# A nanobody against an AraC family regulator

The target was an AraC family transcriptional regulator from Pseudomonas cavernicola, possibly a single domain of it.

Target sequence: MAQGGSSYVEVLDRARFAISRMLLKETELSIKLIAELIGYSDAASFNRAFRRWTASTPQGWRLERQLRA

Starting nanobody: QVQLVESGGGLVQPGGSLRLSCAASGSDFSSSFMGWYRQAPGKQRELVAHISDTGFIDYADSVKGRFTISRDNAKNTVYLQMNSLKPEDTAVYYCNERKFSDDDDGGPPDPGYQSWGQGTQVTVSS

In silico complex, binder last:
Amino acid sequence: MAQGGSSYVEVLDRARFAISRMLLKETELSIKLIAELIGYSDAASFNRAFRRWTASTPQGWRLERQLRA
Amino acid sequence: QVQLVESGGGLVQPGGSLRLSCAASGSDFSSSFMGWYRQAPGKQRELVAHISDTGFIDYADSVKGRFTISRDNAKNTVYLQMNSLKPEDTAVYYCNERKFSDDDDGGPPDPGYQSWGQGTQVTVSS
């Protein structure tokens, strides 16, 4: 039984944040598929998490990166 | 009503450093998503750095490794430390505050939950 300075949930959230940004930026995968790949039950759960991280939707974040190209 | 006041801009030579500050008032700062954006003449405003209320940070690729965003909730202030400045960093830098709605069903953030400062000029020139 392990406890540390960061919870398992916080570590998982940080990893999901990094991986989701990579997938949104480097691929054309749908938001639904990205959510499944990183372990969310559905796109809505992923959208809520991503908003907590960035105050933006995954799709909005992706589009902003494309428009700045 | 939120008010955001940027400071710390100026003229600096390439390779130099500046630290921008943004003091917020009239808001629950600790629950706010804070960001720095910049706009050069003739260009669209672009994200530079963003920090969530719980410390998730995102940088534009062009500034990663050179700029550091941080926040001090006790002072209601967000900072942008800018190192190794380049002429292409020349822009008006704007502080942004956003609020997240916990019950939003995947729609974009409501524009009414977003506030901007008036901007501070950063000029990088020899």
């Amino acid at each position: 039984m392990a406890q540390g300075g960061s919870s398992y949930v916080e570590v998982l959230d940080r990893a999901r944040f990094a991986i989701s940004r990579m997938l949104l930026k480097e691929t054309e995968l749908s938001i639904k598929l990205i959510a499944e790949l990183i372990g969310y039950s559905d796109a809505a759960s992923f959208n809520r998490a991503f908003r907590r991280w960035t105050a933006s939707t995954p799709q909005g974040w992706r589009l902003e990166r494309q428009l700045r190209a | 009503q939120v008010q955001l006041v940027e400071s710390g801009g100026g003229l600096v030579q390439p390779g130099g450093s500046l630290r921008l500050s943004c003091a917020a008032s009239g808001s629950d700062f600790s629950s706010s998503f804070m960001g720095w954006y910049r706009q050069a003449p003739g260009k669209q405003r672009e994200l530079v750095a963003h920090i969530s209320d719980t410390g998730f940070i995102d940088y534009a690729d062009s500034v990663k490794g050179r700029f550091t965003i941080s926040r001090d909730n006790a002072k209601n202030t967000v900072y942008l430390q800018m190192n190794s400045l380049k002429p292409e960093d020349t822009a008006v830098y704007y502080c942004n505050e956003r609020k997240f709605s916990d019950d939003d069903d995947g729609g974009p953030p409501d524009p009414g939950y977003q506030s901007w400062g008036q901007g501070t000029q950063v000029t990088v020139s020899s």

The site comprised arginine-rich helices and a short loop, A55 to T57. The binder's CDR2 lay against target R14, F17, W53 and W61, while CDR1 and CDR3 met the stretch from R51 to S56. Residues are numbered sequentially along each chain, without an antibody numbering scheme.

All structures and binding effects here were computed, not measured. Each variant was made from, and compared with, the best design so far, called the template. Mutations always refer to the binder.

## F33A+F100K

The F33A+F100K variant was predicted to bind less avidly than the template. Binder F33 in CDR1 had packed on target R52, T54 and A55, and F100 in CDR3 on R51 and R52. No reliable pose emerged. Losing aromatic surface and placing lysine beside arginines were both plausible costs.

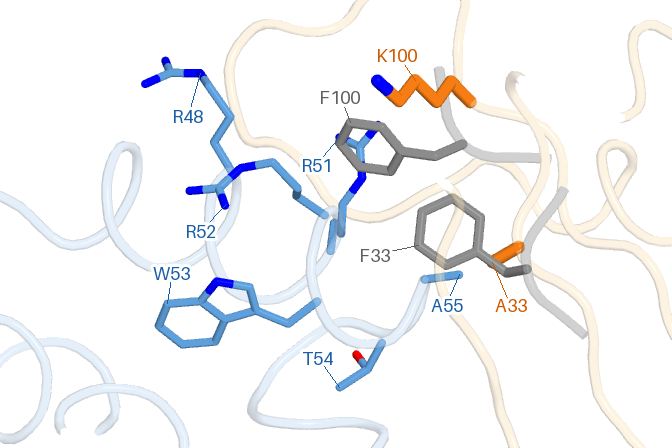
F33A+F100K near target R51, R52 and A55, with old side chains gray, new ones orange and target residues blue. The close-ups each come from a single predicted structure, whose polar contacts are dashed; only those that persist from model to model count as bonds in the text.

## D58E

Given D58E, the variant was expected to fall short of the template. The CDR2 aspartate had formed salt bridges with target R21 and R65, while hydrogen-bonding to and packing on W61. Glutamate preserved the charge but yielded no dependable pose, suggesting that one extra methylene misplaced the carboxylate.

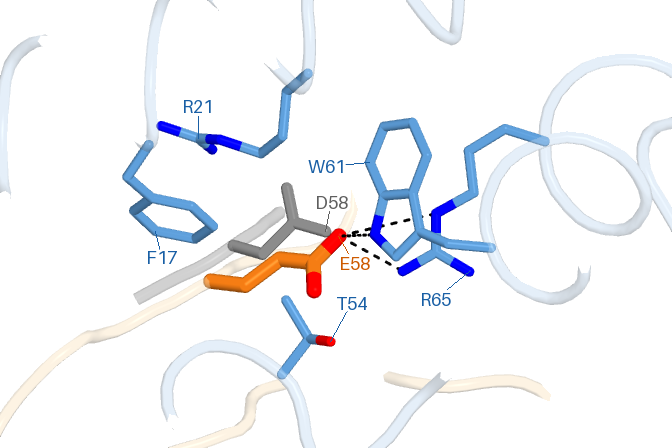
D58E beside target R21, W61 and R65.

## G55Y+R98Y

By the model's reckoning, G55Y+R98Y made a stronger binder, and it became the template. Position 55 in CDR2 kept its backbone hydrogen bond to target R14, and binder T54 gained one to that arginine. In CDR3, Y98 hydrogen-bonded to target R51, replacing arginine's contacts with A55 and S56. Binder F33 traded packing on R52 for W53. Removing a positive charge may have suited this basic surface, although neither mutation was tested alone.

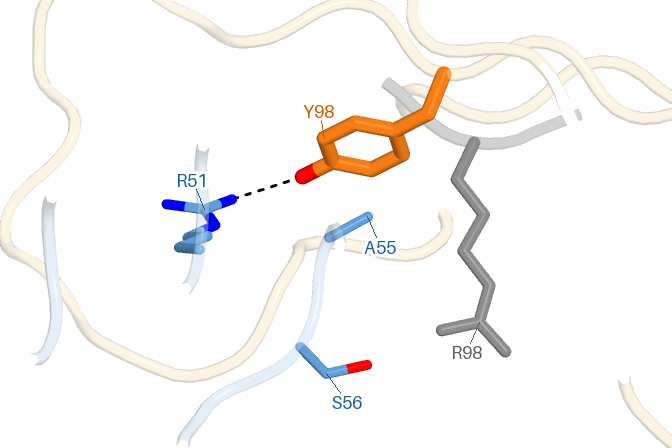
R98Y beside target R51, A55 and S56.

## H50Q

The binder was altered by H50Q. Its predicted grip tightened, and the mutation was retained. In the template, this CDR2 histidine only packed on target T54; glutamine also hydrogen-bonded to that residue's backbone, perhaps because its flexible amide could align better. Binder D53 gained a salt bridge with target R52, on which F33 packed again, and Y98 replaced F100 against target A55.

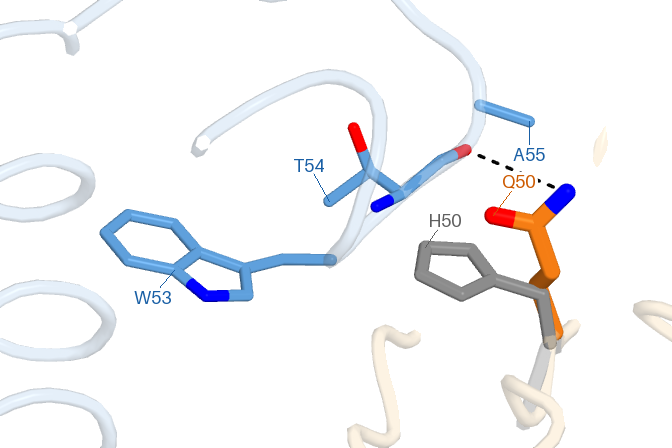
H50Q beside target W53, T54 and A55.

## Y55G+Y98R

In a word, the forecast for Y55G+Y98R was worse. Binder G55 still bonded to target R14 through its backbone. R98 packed on target A55 and bonded to its backbone, but lacked tyrosine's hydrogen bond to R51. Binder Q50 lost its packing on target T54, while D104 gained a salt bridge with R48. This reversion supported the tyrosine pair without separating its members.

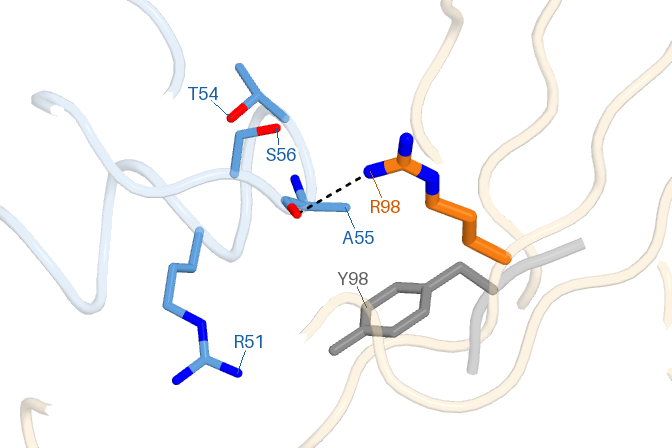
Y98R beside target R51, A55 and S56.

## D53E

The D53E variant was predicted to bind less avidly than the template. Both acids at this CDR2 position formed a salt bridge with target R52, so the contacts did not explain the difference.

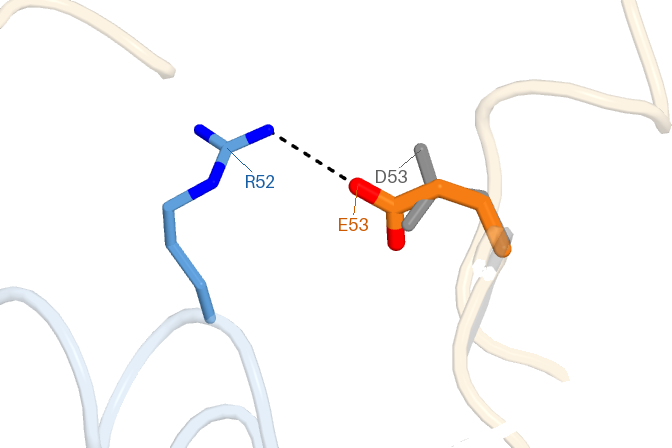
D53E beside target R52.

## F33L+S52N+I57Y+G107S

With F33L+S52N+I57Y+G107S, binding was expected to fall far short of the template's. Binder L33 kept packing on target T54 and A55 but lost R52, and F100 lost R51. Previously marginal positions gained contacts: N52 bonded to the backbone of target R52 and packed on W53, while the backbones of Y57 and S107 bonded to R21 and R51, respectively. These gains apparently could not offset the lost aromatic packing, though no single mutation could be blamed.

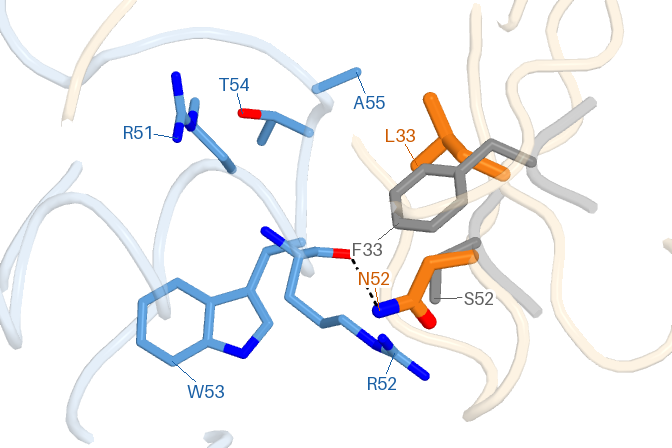
F33L and S52N beside target R52, W53, T54 and A55.

## F33R+Y98R

The model reckoned F33R+Y98R a much weaker binder than the template. Of phenylalanine's target partners, R33 kept only A55. R98 exchanged the hydrogen bond to target R51 for bonds to A55 and S56. Binder Q50 lost its bond to target T54, and D53 and D104 lost their salt bridges with R52 and R51. Added positive charge near those arginines probably unsettled the patch.

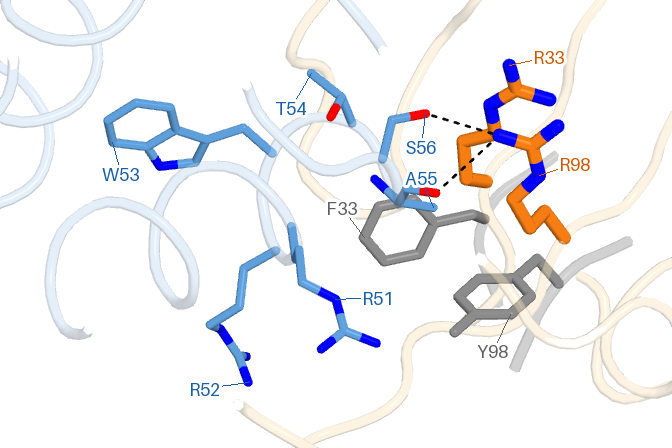
F33R+Y98R beside target R51, R52, A55 and S56.

## S52T+D58Y+Y98R+G107T

The binder received S52T+D58Y+Y98R+G107T. Its predicted grip loosened greatly, and no trustworthy pose remained. Binder S52 and G107 had only grazed the target, but tyrosine at 58 could not reproduce aspartate's salt bridges with target R21 and R65. That loss was a likely contributor, confounded by the return of arginine at 98.

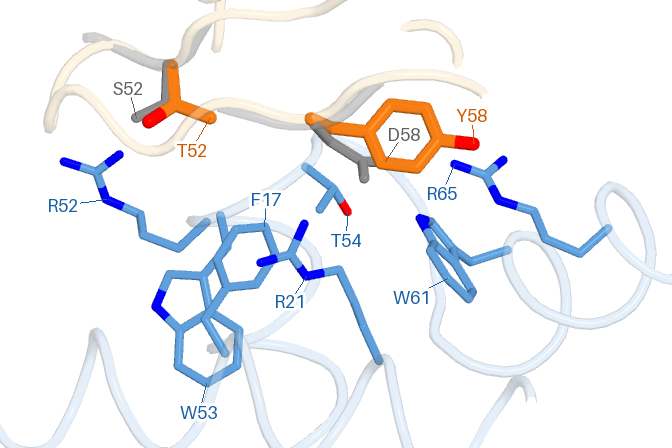
D58Y and S52T near target R21, R52, W53 and R65, with the variant laid onto the earlier pose.

## F56Y+D58Y+G106D+P109L

The computed verdict on F56Y+D58Y+G106D+P109L was far worse. The complex could not be placed with confidence. Binder F56 in CDR2 had packed against target D13, R14, F17 and W53, where an added hydroxyl might have fitted poorly, and the charge at 58 was again removed. In CDR3, G106 and P109 had made little contact, but replacing them could have reshaped the loop.

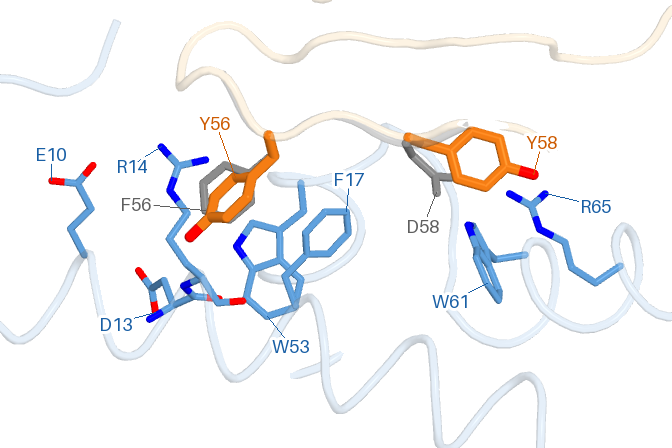
F56Y and D58Y near target R14, F17, W61 and R65, with the variant laid onto the earlier pose.

## Y59E+S101D+P108F+Y113S

The Y59E+S101D+P108F+Y113S variant was predicted to bind more avidly and became the template. E59 in CDR2 kept the backbone bond to target R65, and position 113 remained without a steady contact. Previously unengaged CDR3 positions joined in: F108 packed on target G60 and E64, and the D101 backbone bonded to R51.

Binder G107 gained a backbone-to-backbone bond with target T57, P109 packed on A55, and D104 exchanged its R51 salt bridge for a backbone bond. Binder Q50 lost packing on target T54. Better seating of CDR3 and added negative charge plausibly helped, but the credit belonged to the set.

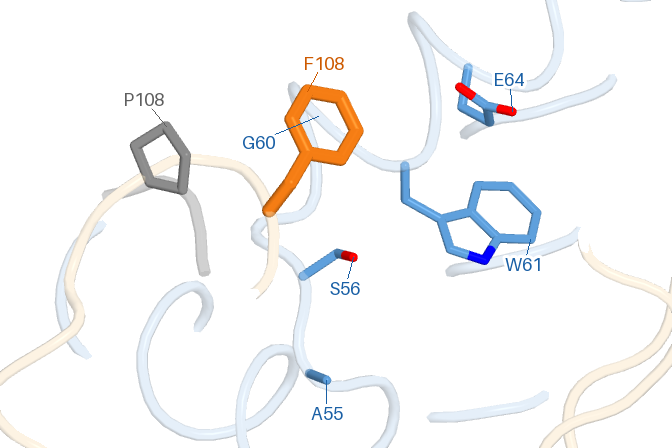
P108F near target G60, W61 and E64, with the old binder laid onto the new pose.

## F56S

Given F56S, the variant was expected to bind far more weakly than the template. No credible pose was found. Serine was presumably too small and polar to replace the ring against target D13, R14, F17 and W53, marking binder F56 as a probable anchor.

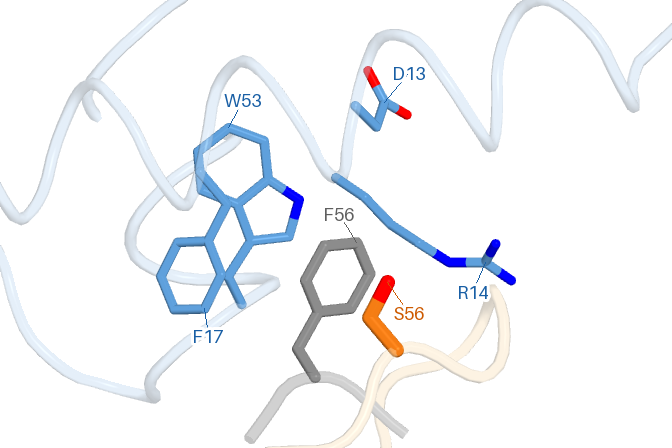
F56S beside target D13, R14, F17 and W53.

## F33W+I57L

By the model's reckoning, F33W+I57L was a much weaker binder, with no well-defined pose. Binder I57 had only brushed target F17 and R21, whereas F33 had packed along R52 to A55. Tryptophan may have been too bulky there, although the leucine could also have contributed.

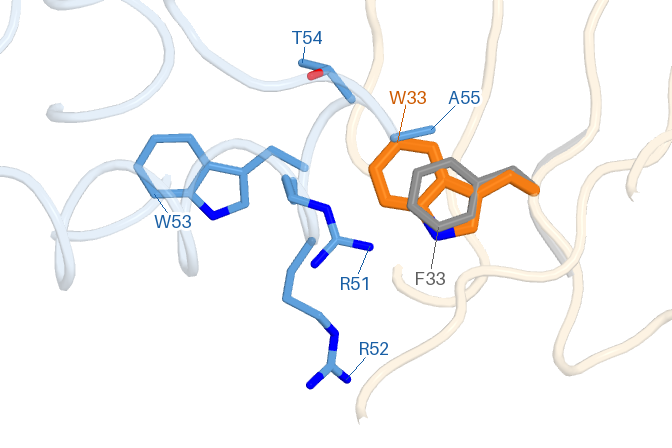
F33W near target R52, W53, T54 and A55, with the variant laid onto the earlier pose.

## T54E

The binder was altered by T54E, in CDR2. Its modelled grip loosened sharply. Glutamate kept the backbone bond to target R14 and added a salt bridge with R52. However, binder D101 and G107 lost their bonds to target R51 and T57, and F108 lost G60. The new ion pair may have shifted the binder at CDR3's expense.

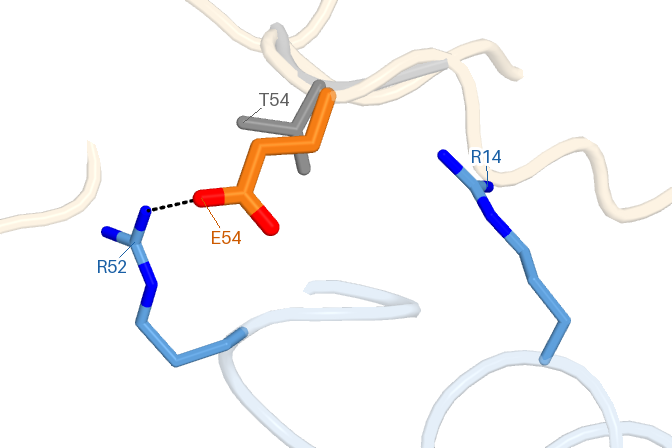
T54E beside target R14 and R52.

## D104Y+G107A

In a word, the forecast for D104Y+G107A was better, and both mutations were kept. These CDR3 positions retained their backbone bonds to target R51 and T57, respectively, and binder Q50 regained packing on target T54. Alanine may have stiffened the loop, but the contacts offered little explanation.

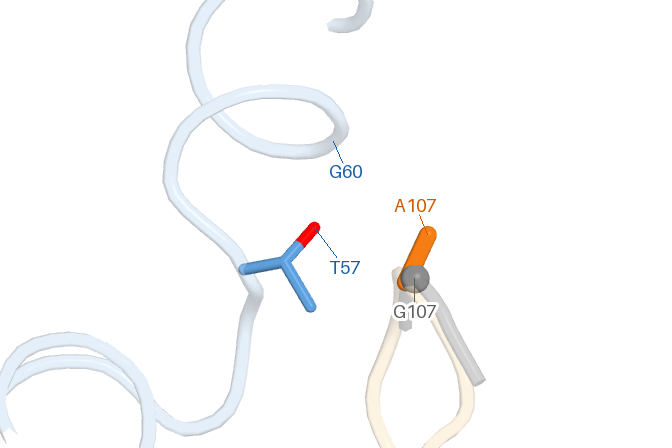
G107A beside target T57 and G60.

## Q50T+S52Q+F100D+G106Y

The Q50T+S52Q+F100D+G106Y variant was predicted to bind far less avidly than the template, and its pose was uncertain. Threonine was probably too short to preserve glutamine's bond to target T54, and aspartate removed the ring that packed on R51 and R52. Larger side chains at the lightly engaged binder positions 52 and 106 could also have interfered.

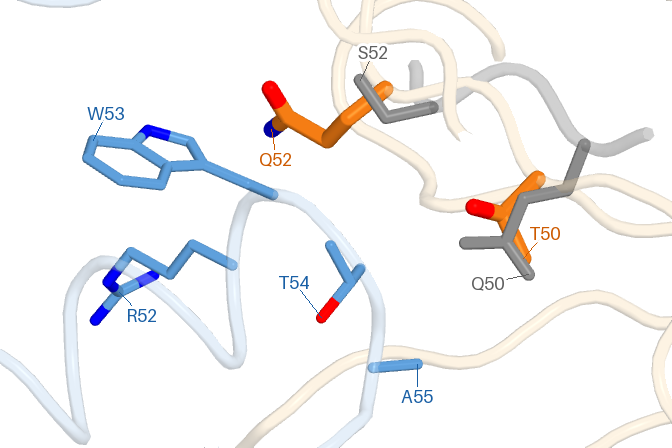
Q50T and S52Q beside target R52, W53, T54 and A55.

## What the predictions favored

The best design carried H50Q+G55Y+Y59E+R98Y+S101D+D104Y+G107A+P108F+Y113S. It had a confidently modelled interface and was predicted to bind far better than the starting nanobody.

Final sequence: QVQLVESGGGLVQPGGSLRLSCAASGSDFSSSFMGWYRQAPGKQRELVAQISDTYFIDEADSVKGRFTISRDNAKNTVYLQMNSLKPEDTAVYYCNEYKFDDDYDGAFPDPGSQSWGQGTQVTVSS

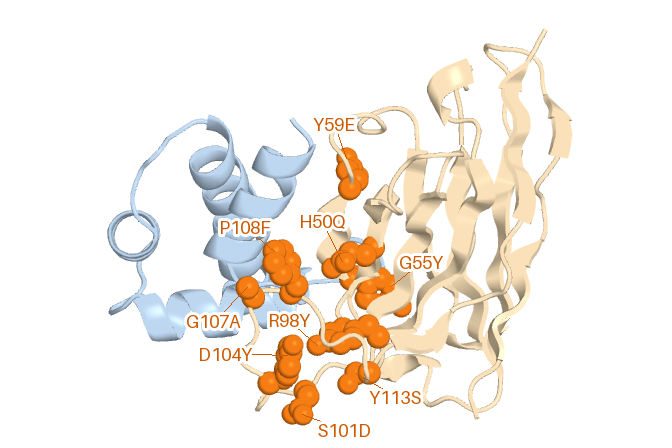
The final complex, with the target pale blue, the binder pale orange and side chains differing from the start as orange spheres.

The predictions favored aromatic packing supported by precisely placed acids. Binder F56 covered the patch around target F17 and W53, F33 lay along R52 to A55, and F100 rested on R51 and R52. Short aspartates at binder 53 and 58 suited target R52 and the R21/R65 pair, while framework E46 and D61 paired with target R68 and K25. Glutamine at binder 50 reached the target backbone. Tyrosines at 55 and 98 were favored together, as was a CDR3 with backbone bonds to target R51 and T57 and F108 against G60.

Changes to avoid included shrinking F56, lengthening either aspartate and placing glutamate at binder 54. Replacing F33 or F100, or introducing positive charge near target R51 and R52, was also disfavored, though only tested in combinations. Even on this basic surface, a new salt bridge could accompany weaker predicted binding when established contacts were lost.